The target is an acetyltransferase from Staphylococcus.

Target sequence: MTIRCAKDNELKLINKVIPKLFKEAMMVNFDLSDASLRDMSNQLLLQGAKYYVLIEENICKGFVLIDKKTDYLEQQDYGFIYELYVFEGYRRQGFAKKLIYFVNDFFKSQHIGEVRLNVNVQNKARLLYEKVGFQERNITMSMKVVE

Starting binder sequence: SRRRRRSQLALLFNLLLLANLVERRMRRGDSEDEILRAARRAVRARDPRADAEGIDTLVRFLLELYRFVGGNPRLFGEIIDQLVQIFYGAAARA

A model of the two together, with the target as the first chain:
Amino acid sequence: MTIRCAKDNELKLINKVIPKLFKEAMMVNFDLSDASLRDMSNQLLLQGAKYYVLIEENICKGFVLIDKKTDYLEQQDYGFIYELYVFEGYRRQGFAKKLIYFVNDFFKSQHIGEVRLNVNVQNKARLLYEKVGFQERNITMSMKVVE
Amino acid sequence: SRRRRRSQLALLFNLLLLANLVERRMRRGDSEDEILRAARRAVRARDPRADAEGIDTLVRFLLELYRFVGGNPRLFGEIIDQLVQIFYGAAARA
Repeated sequence: MTIRCAKDNELKLINKVIPKLFKEAMMVNFDLSDASLRDMSNQLLLQGAKYYVLIEENICKGFVLIDKKTDYLEQQDYGFIYELYVFEGYRRQGFAKKLIYFVNDFFKSQHIGEVRLNVNVQNKARLLYEKVGFQERNITMSMKVVE
Repeated sequence: SRRRRRSQLALLFNLLLLANLVERRMRRGDSEDEILRAARRAVRARDPRADAEGIDTLVRFLLELYRFVGGNPRLFGEIIDQLVQIFYGAAARA
């Protein structure tokens, strides 16, 4: 098993699933074109974010999109996970956890002591994030106005 | 409600694209009018139905932010990063 920076072939594979990732993982049906969704991820790459792929048995099983960011208010750097995806057919086999451990080790090697992500409260991946050690930082709450 | 939700998501989705455009063109010395025209072209190339007033509103907000931080590109970028991260909900399909 290897986790490494994505090469051009893996980037093409990732680009194909980006619209599915947005629709499935963010739990909203955007009325936006697939090209617009792919362009959002491409803009992050232009800013310096990078894809890392999990390869097992010569098969790409999943990926993360990560970058280093600066918290202006707390005056420290942190790692950020923009995208985390395990391809259909390889889910529920611990690959997401392995990708998260890689991200932790990646930023630790750069002397960065915190990794952050955002997740929708209805996304079941939240339970995995909590199990591996993520804690809530900010919560947006809503209440319907009763007429 | 569907139209309002779609418009709000489109504005948030365009934030990263237009923030990069505003920062680069302000550094280049482009006028507000040149930036507005470029922004409309960039968004409509991806979404031909995009509302011009919505695009203009977002661009003017970004210009005000850029001026508020004194044209500091690092501080501008860091504030935009915080806003973009609210939109990105990372999810494992575990």

All structures and binding effects described here are computed, not measured.

## Design 1

R46L/E78Q/R93V is applied to the starting binder, the first reference. Binder R46 forms a salt bridge with target D39, E78 lies against target T70 and Y72, and R93 sits by target Y85 and the like-charged R91.

Following these replacements, the binder is predicted to bind much more tightly. L46 rests on target A35, S36 and D39, with a backbone hydrogen bond to S33, while Q78 only grazes its old partners. V93 settles among target L84, V86, A96 and A125. Exchanging charge repulsion for nonpolar packing plausibly helps, though no replacement is tested alone. This design becomes the reference.

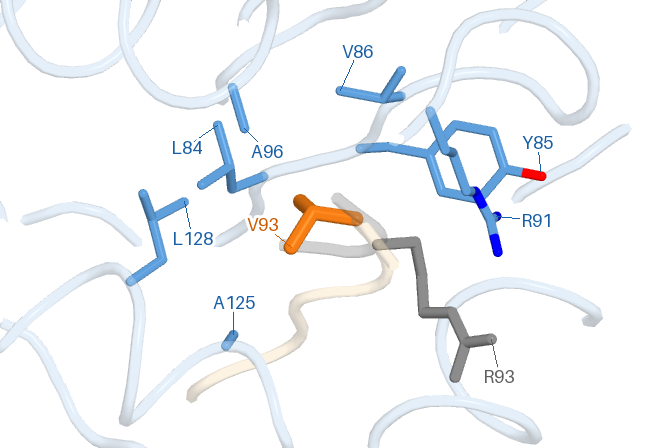
Binder R93V near target L84, V86, R91, A96 and A125, with the old side chain gray, the new one orange and target residues blue. Here and below, any dashes link polar atoms that lie close in one sampled model; some don't hold up in repeat predictions, and the text doesn't count them.

## Design 2

L16R/L17Y/L46Q replaces three binder leucines. In helix 1, L16 touches target Q43 and L44, and L17 touches Q43; in helix 2, L46 covers target A35, S36 and D39.

The resulting binder is predicted to be far looser than the reference. No reliable pose emerges, so its contacts are unknown. A charged arginine beside target L44 may be costly. The reference stays.

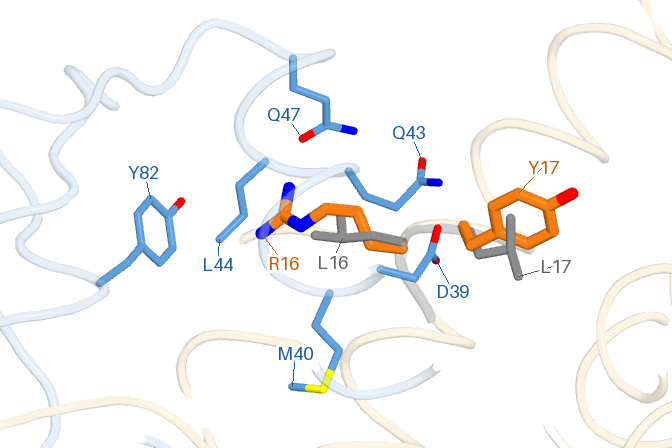
Binder L16R and L17Y, overlaid on the earlier pose, near target D39, M40, Q43 and L44.

## Design 3

In L75N/D81E/A91Y, binder L75 leaves target Y72, D81 has a salt bridge to target K69 at stake, and A91 starts with a backbone hydrogen bond to target N123.

For this binder, the replacements are predicted to hinder binding severely, and they are dropped. The complex cannot be placed with confidence. Tyrosine may be too bulky for the binder's short strand, but the other changes could also contribute.

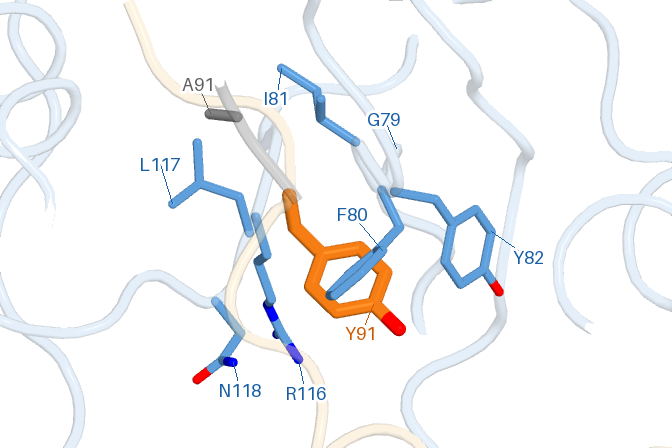
Binder A91Y, overlaid on the earlier pose, near target F80, I81, Y82 and N118.

## Design 4

N14A/L17E alters helix 1, where binder N14 has no lasting target contact and L17 leans on target Q43.

The computed outcome against the reference is a large loss, with no dependable pose. Glutamate would lie near target D39, so repulsion is a possible cause. Neither replacement is kept.

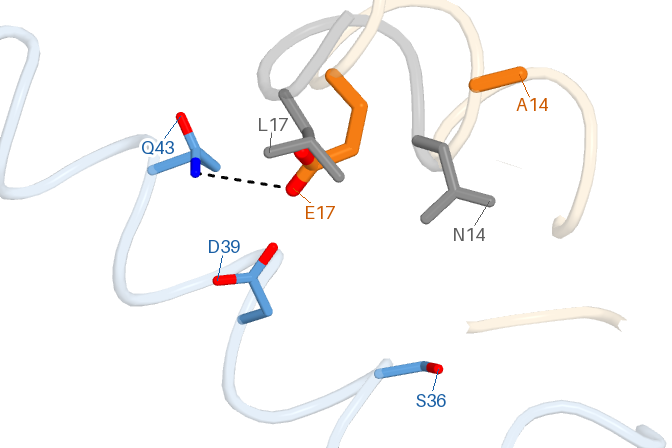
Binder L17E and N14A with target S36, D39 and Q43.

## Design 5

N14M/D47S revisits binder position 14 and changes loop residue D47, which brushes target D31, L32, S33 and S36.

With these replacements, predicted recognition of the target improves. M14 makes no steady contact, and S47 only grazes target S36. Elsewhere, binder L9 gains target L32 and M40, and L12 also reaches M40. Removing an acid near target D31 may help, or helix 1 may sit better; the new side chains' own contacts explain little. This design becomes the reference.

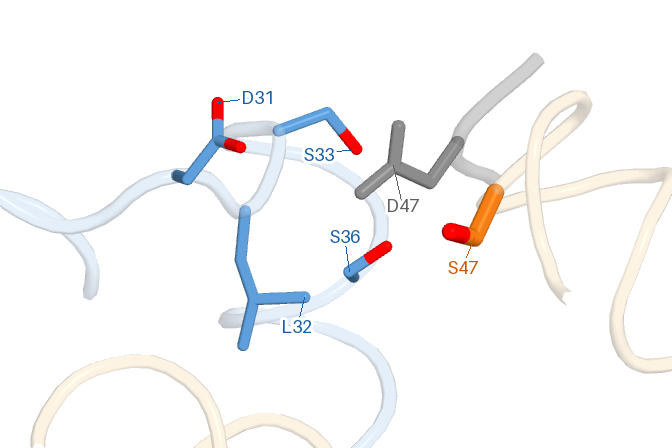
Binder D47S beside target D31, L32, S33 and S36.

## Design 6

F13A/N20S/L46V shrinks three binder side chains. F13 lies on target L32, S36 and M40, N20 hydrogen-bonds to target Q43 and Q47, and L46 covers target A35 and D39.

The model expects binding to fall sharply. A13 retains only M40, S20 loses the hydrogen bonds, and V46 keeps its backbone bonds but loses its packing. The smaller side chains probably cannot reach their partners. The reference stands.

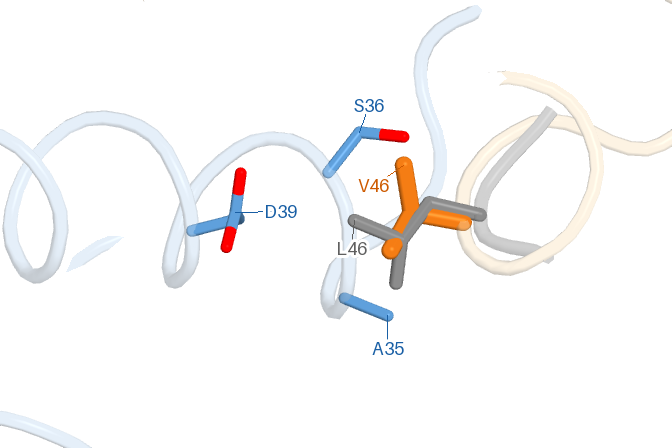
Binder L46V beside target A35, S36 and D39.

## Design 7

A10I/L17R/N72D changes binder A10, which skims target L32; L17, now just brushing target D39 and Q43; and N72, which has no steady contact.

Following these replacements, the binder is predicted to bind far less tightly, and they are discarded. I10 packs against target L32 and R17 forms a salt bridge with target D39. However, binder L9 and L12 lose target M40, and F13 shifts toward target F30 and L37. The new contacts may come at the price of displacing helix 1.

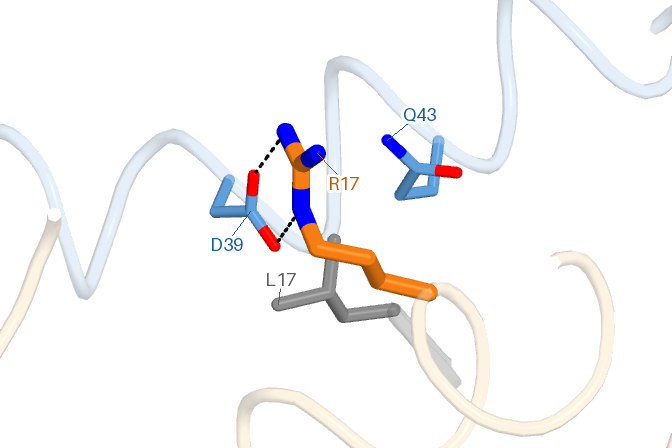
Binder L17R with target D39 and Q43.

## Design 8

A10I/L17R/L83M repeats the two lightly contacting helix 1 positions and adds binder L83, which has no steady target partner in helix 4.

This binder is predicted to be much looser than the reference, which stays. M83 finds no partner, the R17 salt bridge returns, and binder L9 and L12 again leave target M40. The repeat points to the shared A10I/L17R pair without separating its members.

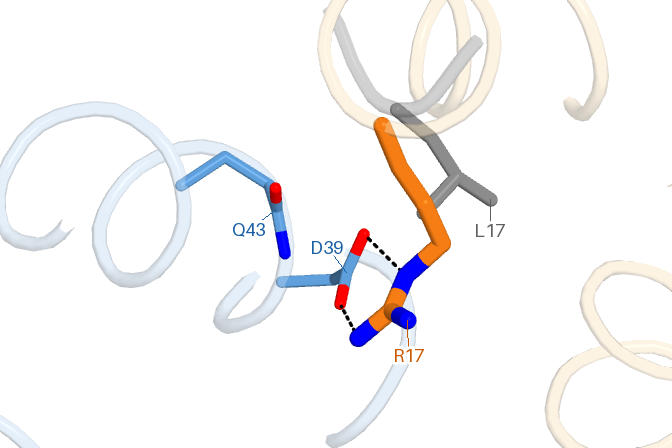
Binder L17R near target D39 and Q43.

## Design 9

S47E/V93R/A94V involves binder S47, which grazes target S36; V93, seated among target L84, V86, A96 and A125; and the terminal A94, loosely beside target R91 and R92.

For this binder, the combination is predicted to be roughly binding-neutral. E47 hydrogen-bonds to target S33 and S36, so an acid can be accommodated here. R93 leaves the nonpolar patch, but V94 takes over target A96 and A125 and pairs its backbone with R92. These gains plausibly offset the loss of V93. The reference is unchanged.

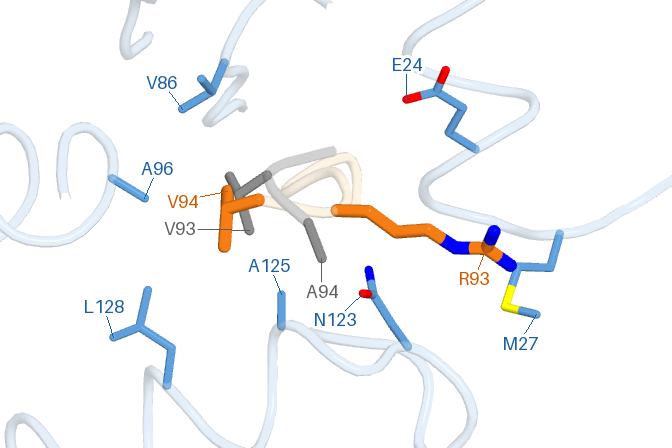
Binder V93R and A94V with target E24, V86, A96 and A125.

## Design 10

L9E/L16M/F87A alters binder L9, on target L32 and M40; L16, on target M40, Q43 and L44; and F87, whose backbone hydrogen-bonds to target N118.

The predicted outcome against the reference is a heavy loss. M16 preserves leucine's contacts, but E9 gives up M40 and lies against the acidic target D31, and A87 loses the N118 bond. Binder N20 also loses its bonds to target Q43. An acid probably suits position 9 poorly, though removing the ring at 87 may matter too. Nothing is carried forward.

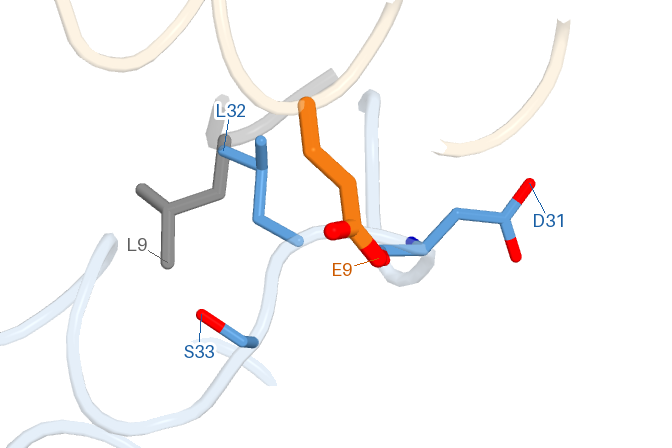
Binder L9E by target D31, L32 and S33, with the old binder overlaid on the new pose.

## Design 11

L17R/V93R puts arginines at binder L17, lightly touching target D39 and Q43, and V93, in the patch around target L84 and A125.

With this pair, predicted recognition deteriorates greatly. R17 and R93 form salt bridges with target D39 and E24, respectively. Yet R93 also approaches the positive target R91, no valine fills the vacated patch, and binder L9 and L12 lose target M40. The salt bridges apparently cannot repay the lost packing. The reference remains.

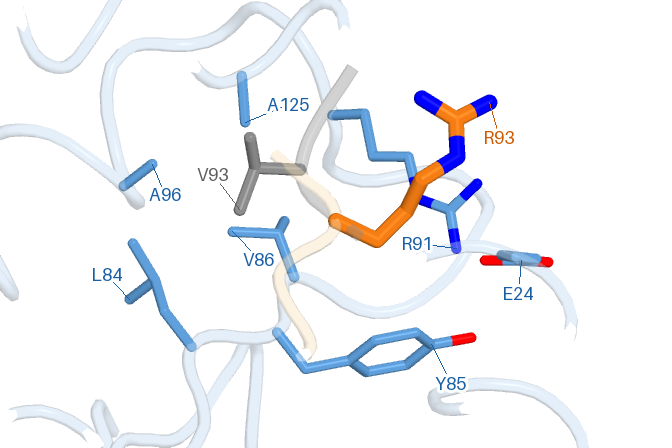
Binder V93R among target E24, L84, Y85, V86 and R91.

## Design 12

L16I/Q82L/V93F changes binder L16, on target M40, Q43 and L44; Q82, which touches target D71 and hydrogen-bonds to the Y72 backbone; and V93 in its nonpolar patch.

The model expects binding to drop steeply. I16 loses L44, L82 cannot make the side-chain hydrogen bond, and F93 contacts only target A125. Shape seems to matter as well as hydrophobicity, with phenylalanine perhaps too large for valine's place. The design is set aside.

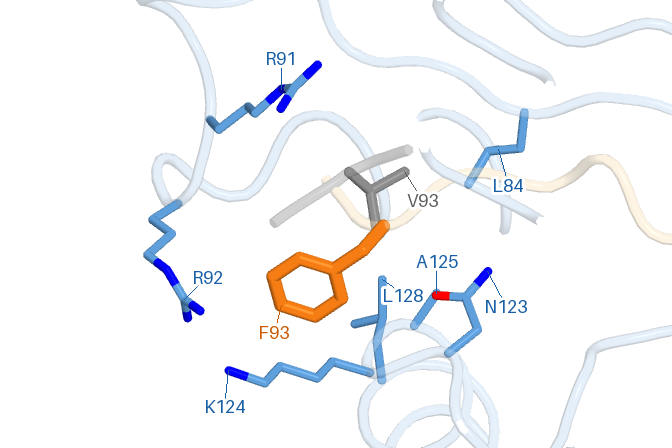
Binder V93F near target L84, R91, A125 and L128.

## Design 13

R6A/L17V shortens binder R6, which rests on target D31, and L17, at the edge of target D39 and Q43.

Following these replacements, the binder is predicted to bind less tightly. A6 loses the target, V17 keeps only light contact, and binder L16 slips off target L44. Losing a positive charge near D31 may contribute, as may valine's weaker preference for helices. The reference stays.

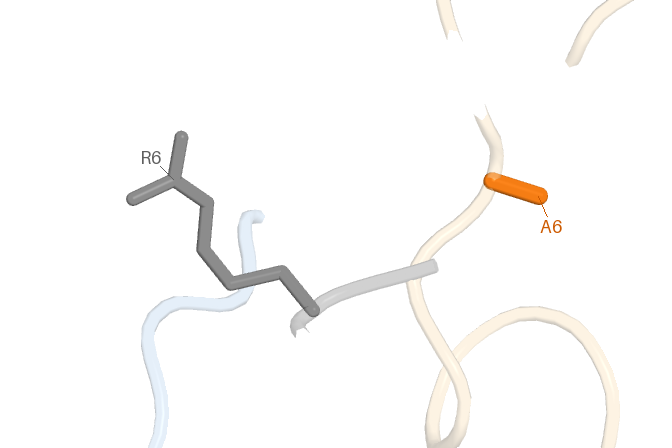
Binder R6A, with the old binder overlaid on the new pose and no target residue close enough to draw.

## Design 14

L9R/Q78E/A94R introduces charges at binder L9, on target L32 and M40; Q78, which touches target T70 and Y72 and hydrogen-bonds to Q75; and A94, near target R91 and R92.

The result is predicted to be a far looser binder, with no trustworthy pose, and is not kept. Like glutamate earlier, arginine at 9 probably mismatches a nonpolar surface, and R94 may be repelled by the target's arginines.

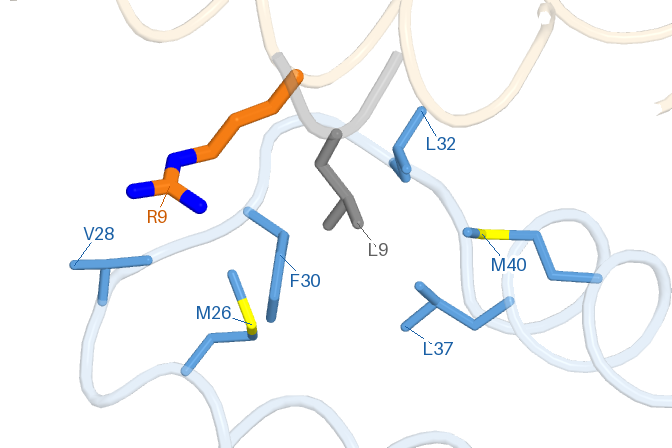
Binder L9R near target M26, F30, L32, L37 and M40.

## Design 15

L17R/A91I combines binder L17, brushing target D39 and Q43, with strand residue A91, whose backbone bonds to target N123.

For this binder, the pair is predicted to hinder binding greatly. R17 again gains the D39 salt bridge while binder L9 and L12 lose target M40. I91 loses the backbone bond and only skims target residues including Y82, L84 and Y129. As with tyrosine, extra bulk at 91 may unseat the strand. The reference holds.

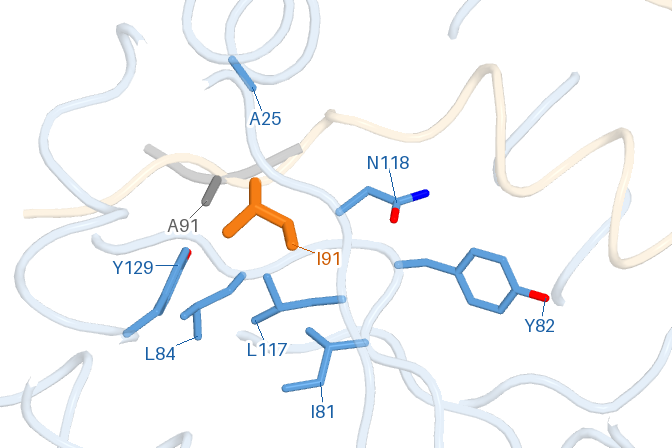
Binder A91I among target A25, Y82, L84 and Y129.

## Design 16

R6K/L46F/L75A changes binder R6, on target D31; L46, on target A35 and D39 with backbone bonds to S33 and S36; and L75, on target Y72.

The computed outcome against the reference is a large loss. K6 scarcely reaches D31, F46 still packs but loses the backbone bonds, and A75 leaves Y72. Several weakened contacts probably add up. The replacements are dropped.

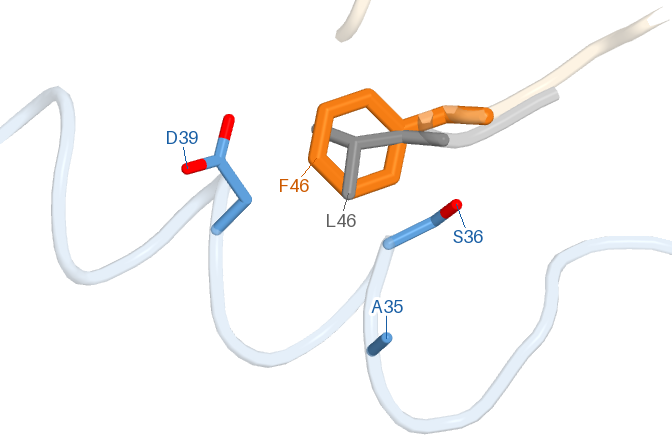
Binder L46F against target A35, S36 and D39.

## Design 17

L17R/A90Q alters binder L17, near target D39 and Q43, and A90, which touches target L21 and F22 and pairs its backbone with Y82 and L84.

With these replacements, predicted recognition deteriorates markedly. Q90 loses the strand pairing and bonds to target N123 instead, suggesting that the strand shifts. R17 again bridges to target D39 as binder L9 and L12 leave M40. The reference is retained.

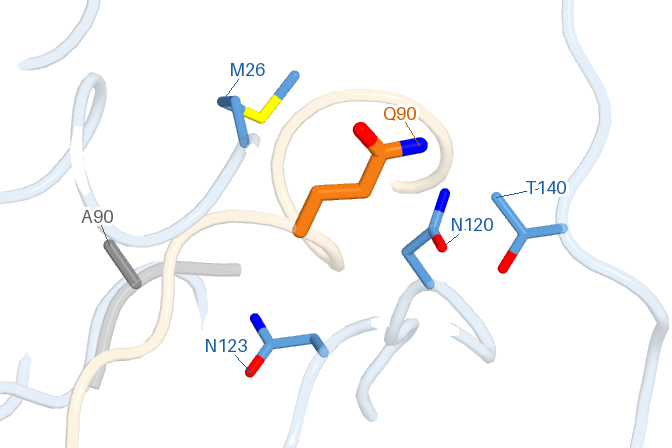
Binder A90Q near target M26, N120 and N123, with the old binder overlaid on the new pose.

## What the target wants

The best binder is design 5, carrying R46L/E78Q/R93V and N14M/D47S. It has a confidently modelled interface and is predicted to bind much more tightly than the start.

Final sequence: SRRRRRSQLALLFMLLLLANLVERRMRRGDSEDEILRAARRAVRALSPRADAEGIDTLVRFLLELYRFVGGNPRLFGQIIDQLVQIFYGAAAVA

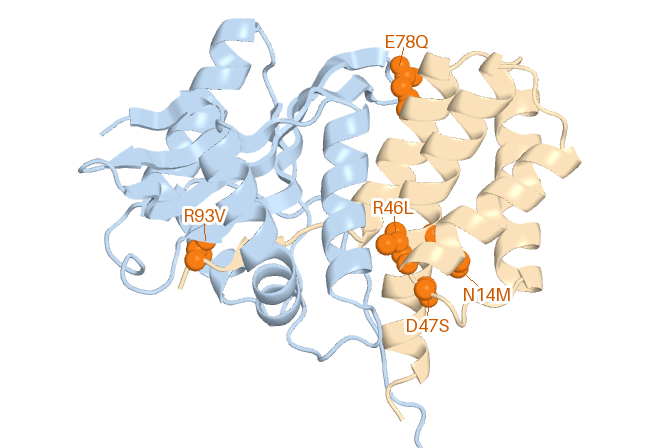
The final complex, with the target pale blue, the binder pale orange and side chains that differ from the start as orange spheres.

Because replacements come in groups, individual preferences are inferences. In helix 1, the predictions favor nonpolar binder L9, L12, F13 and L16 around target M40, flanked by R6 at target D31 and a hydrogen-bonding N20 at target Q43 and Q47. Leucine is favored at binder 46, against target A35 and D39.

In helix 4, they favor keeping binder L75 on target Y72, D81 paired with target K69, and Q82 bonded to the Y72 backbone. Binder Y88, never varied, lies among target F22, M40, L44 and Y82. The strand appears to need small residues at binder 90 and 91, preserving backbone pairing with target Y82 to V86, followed by a valine that reaches target A96 and A125.

The predictions disfavor charges at binder 9, bulk in the strand and shortened contact residues. They also disfavor arginine at 17: although it is never tested alone, every design carrying it gains a salt bridge, loses packing on target M40 and is predicted to bind far more weakly.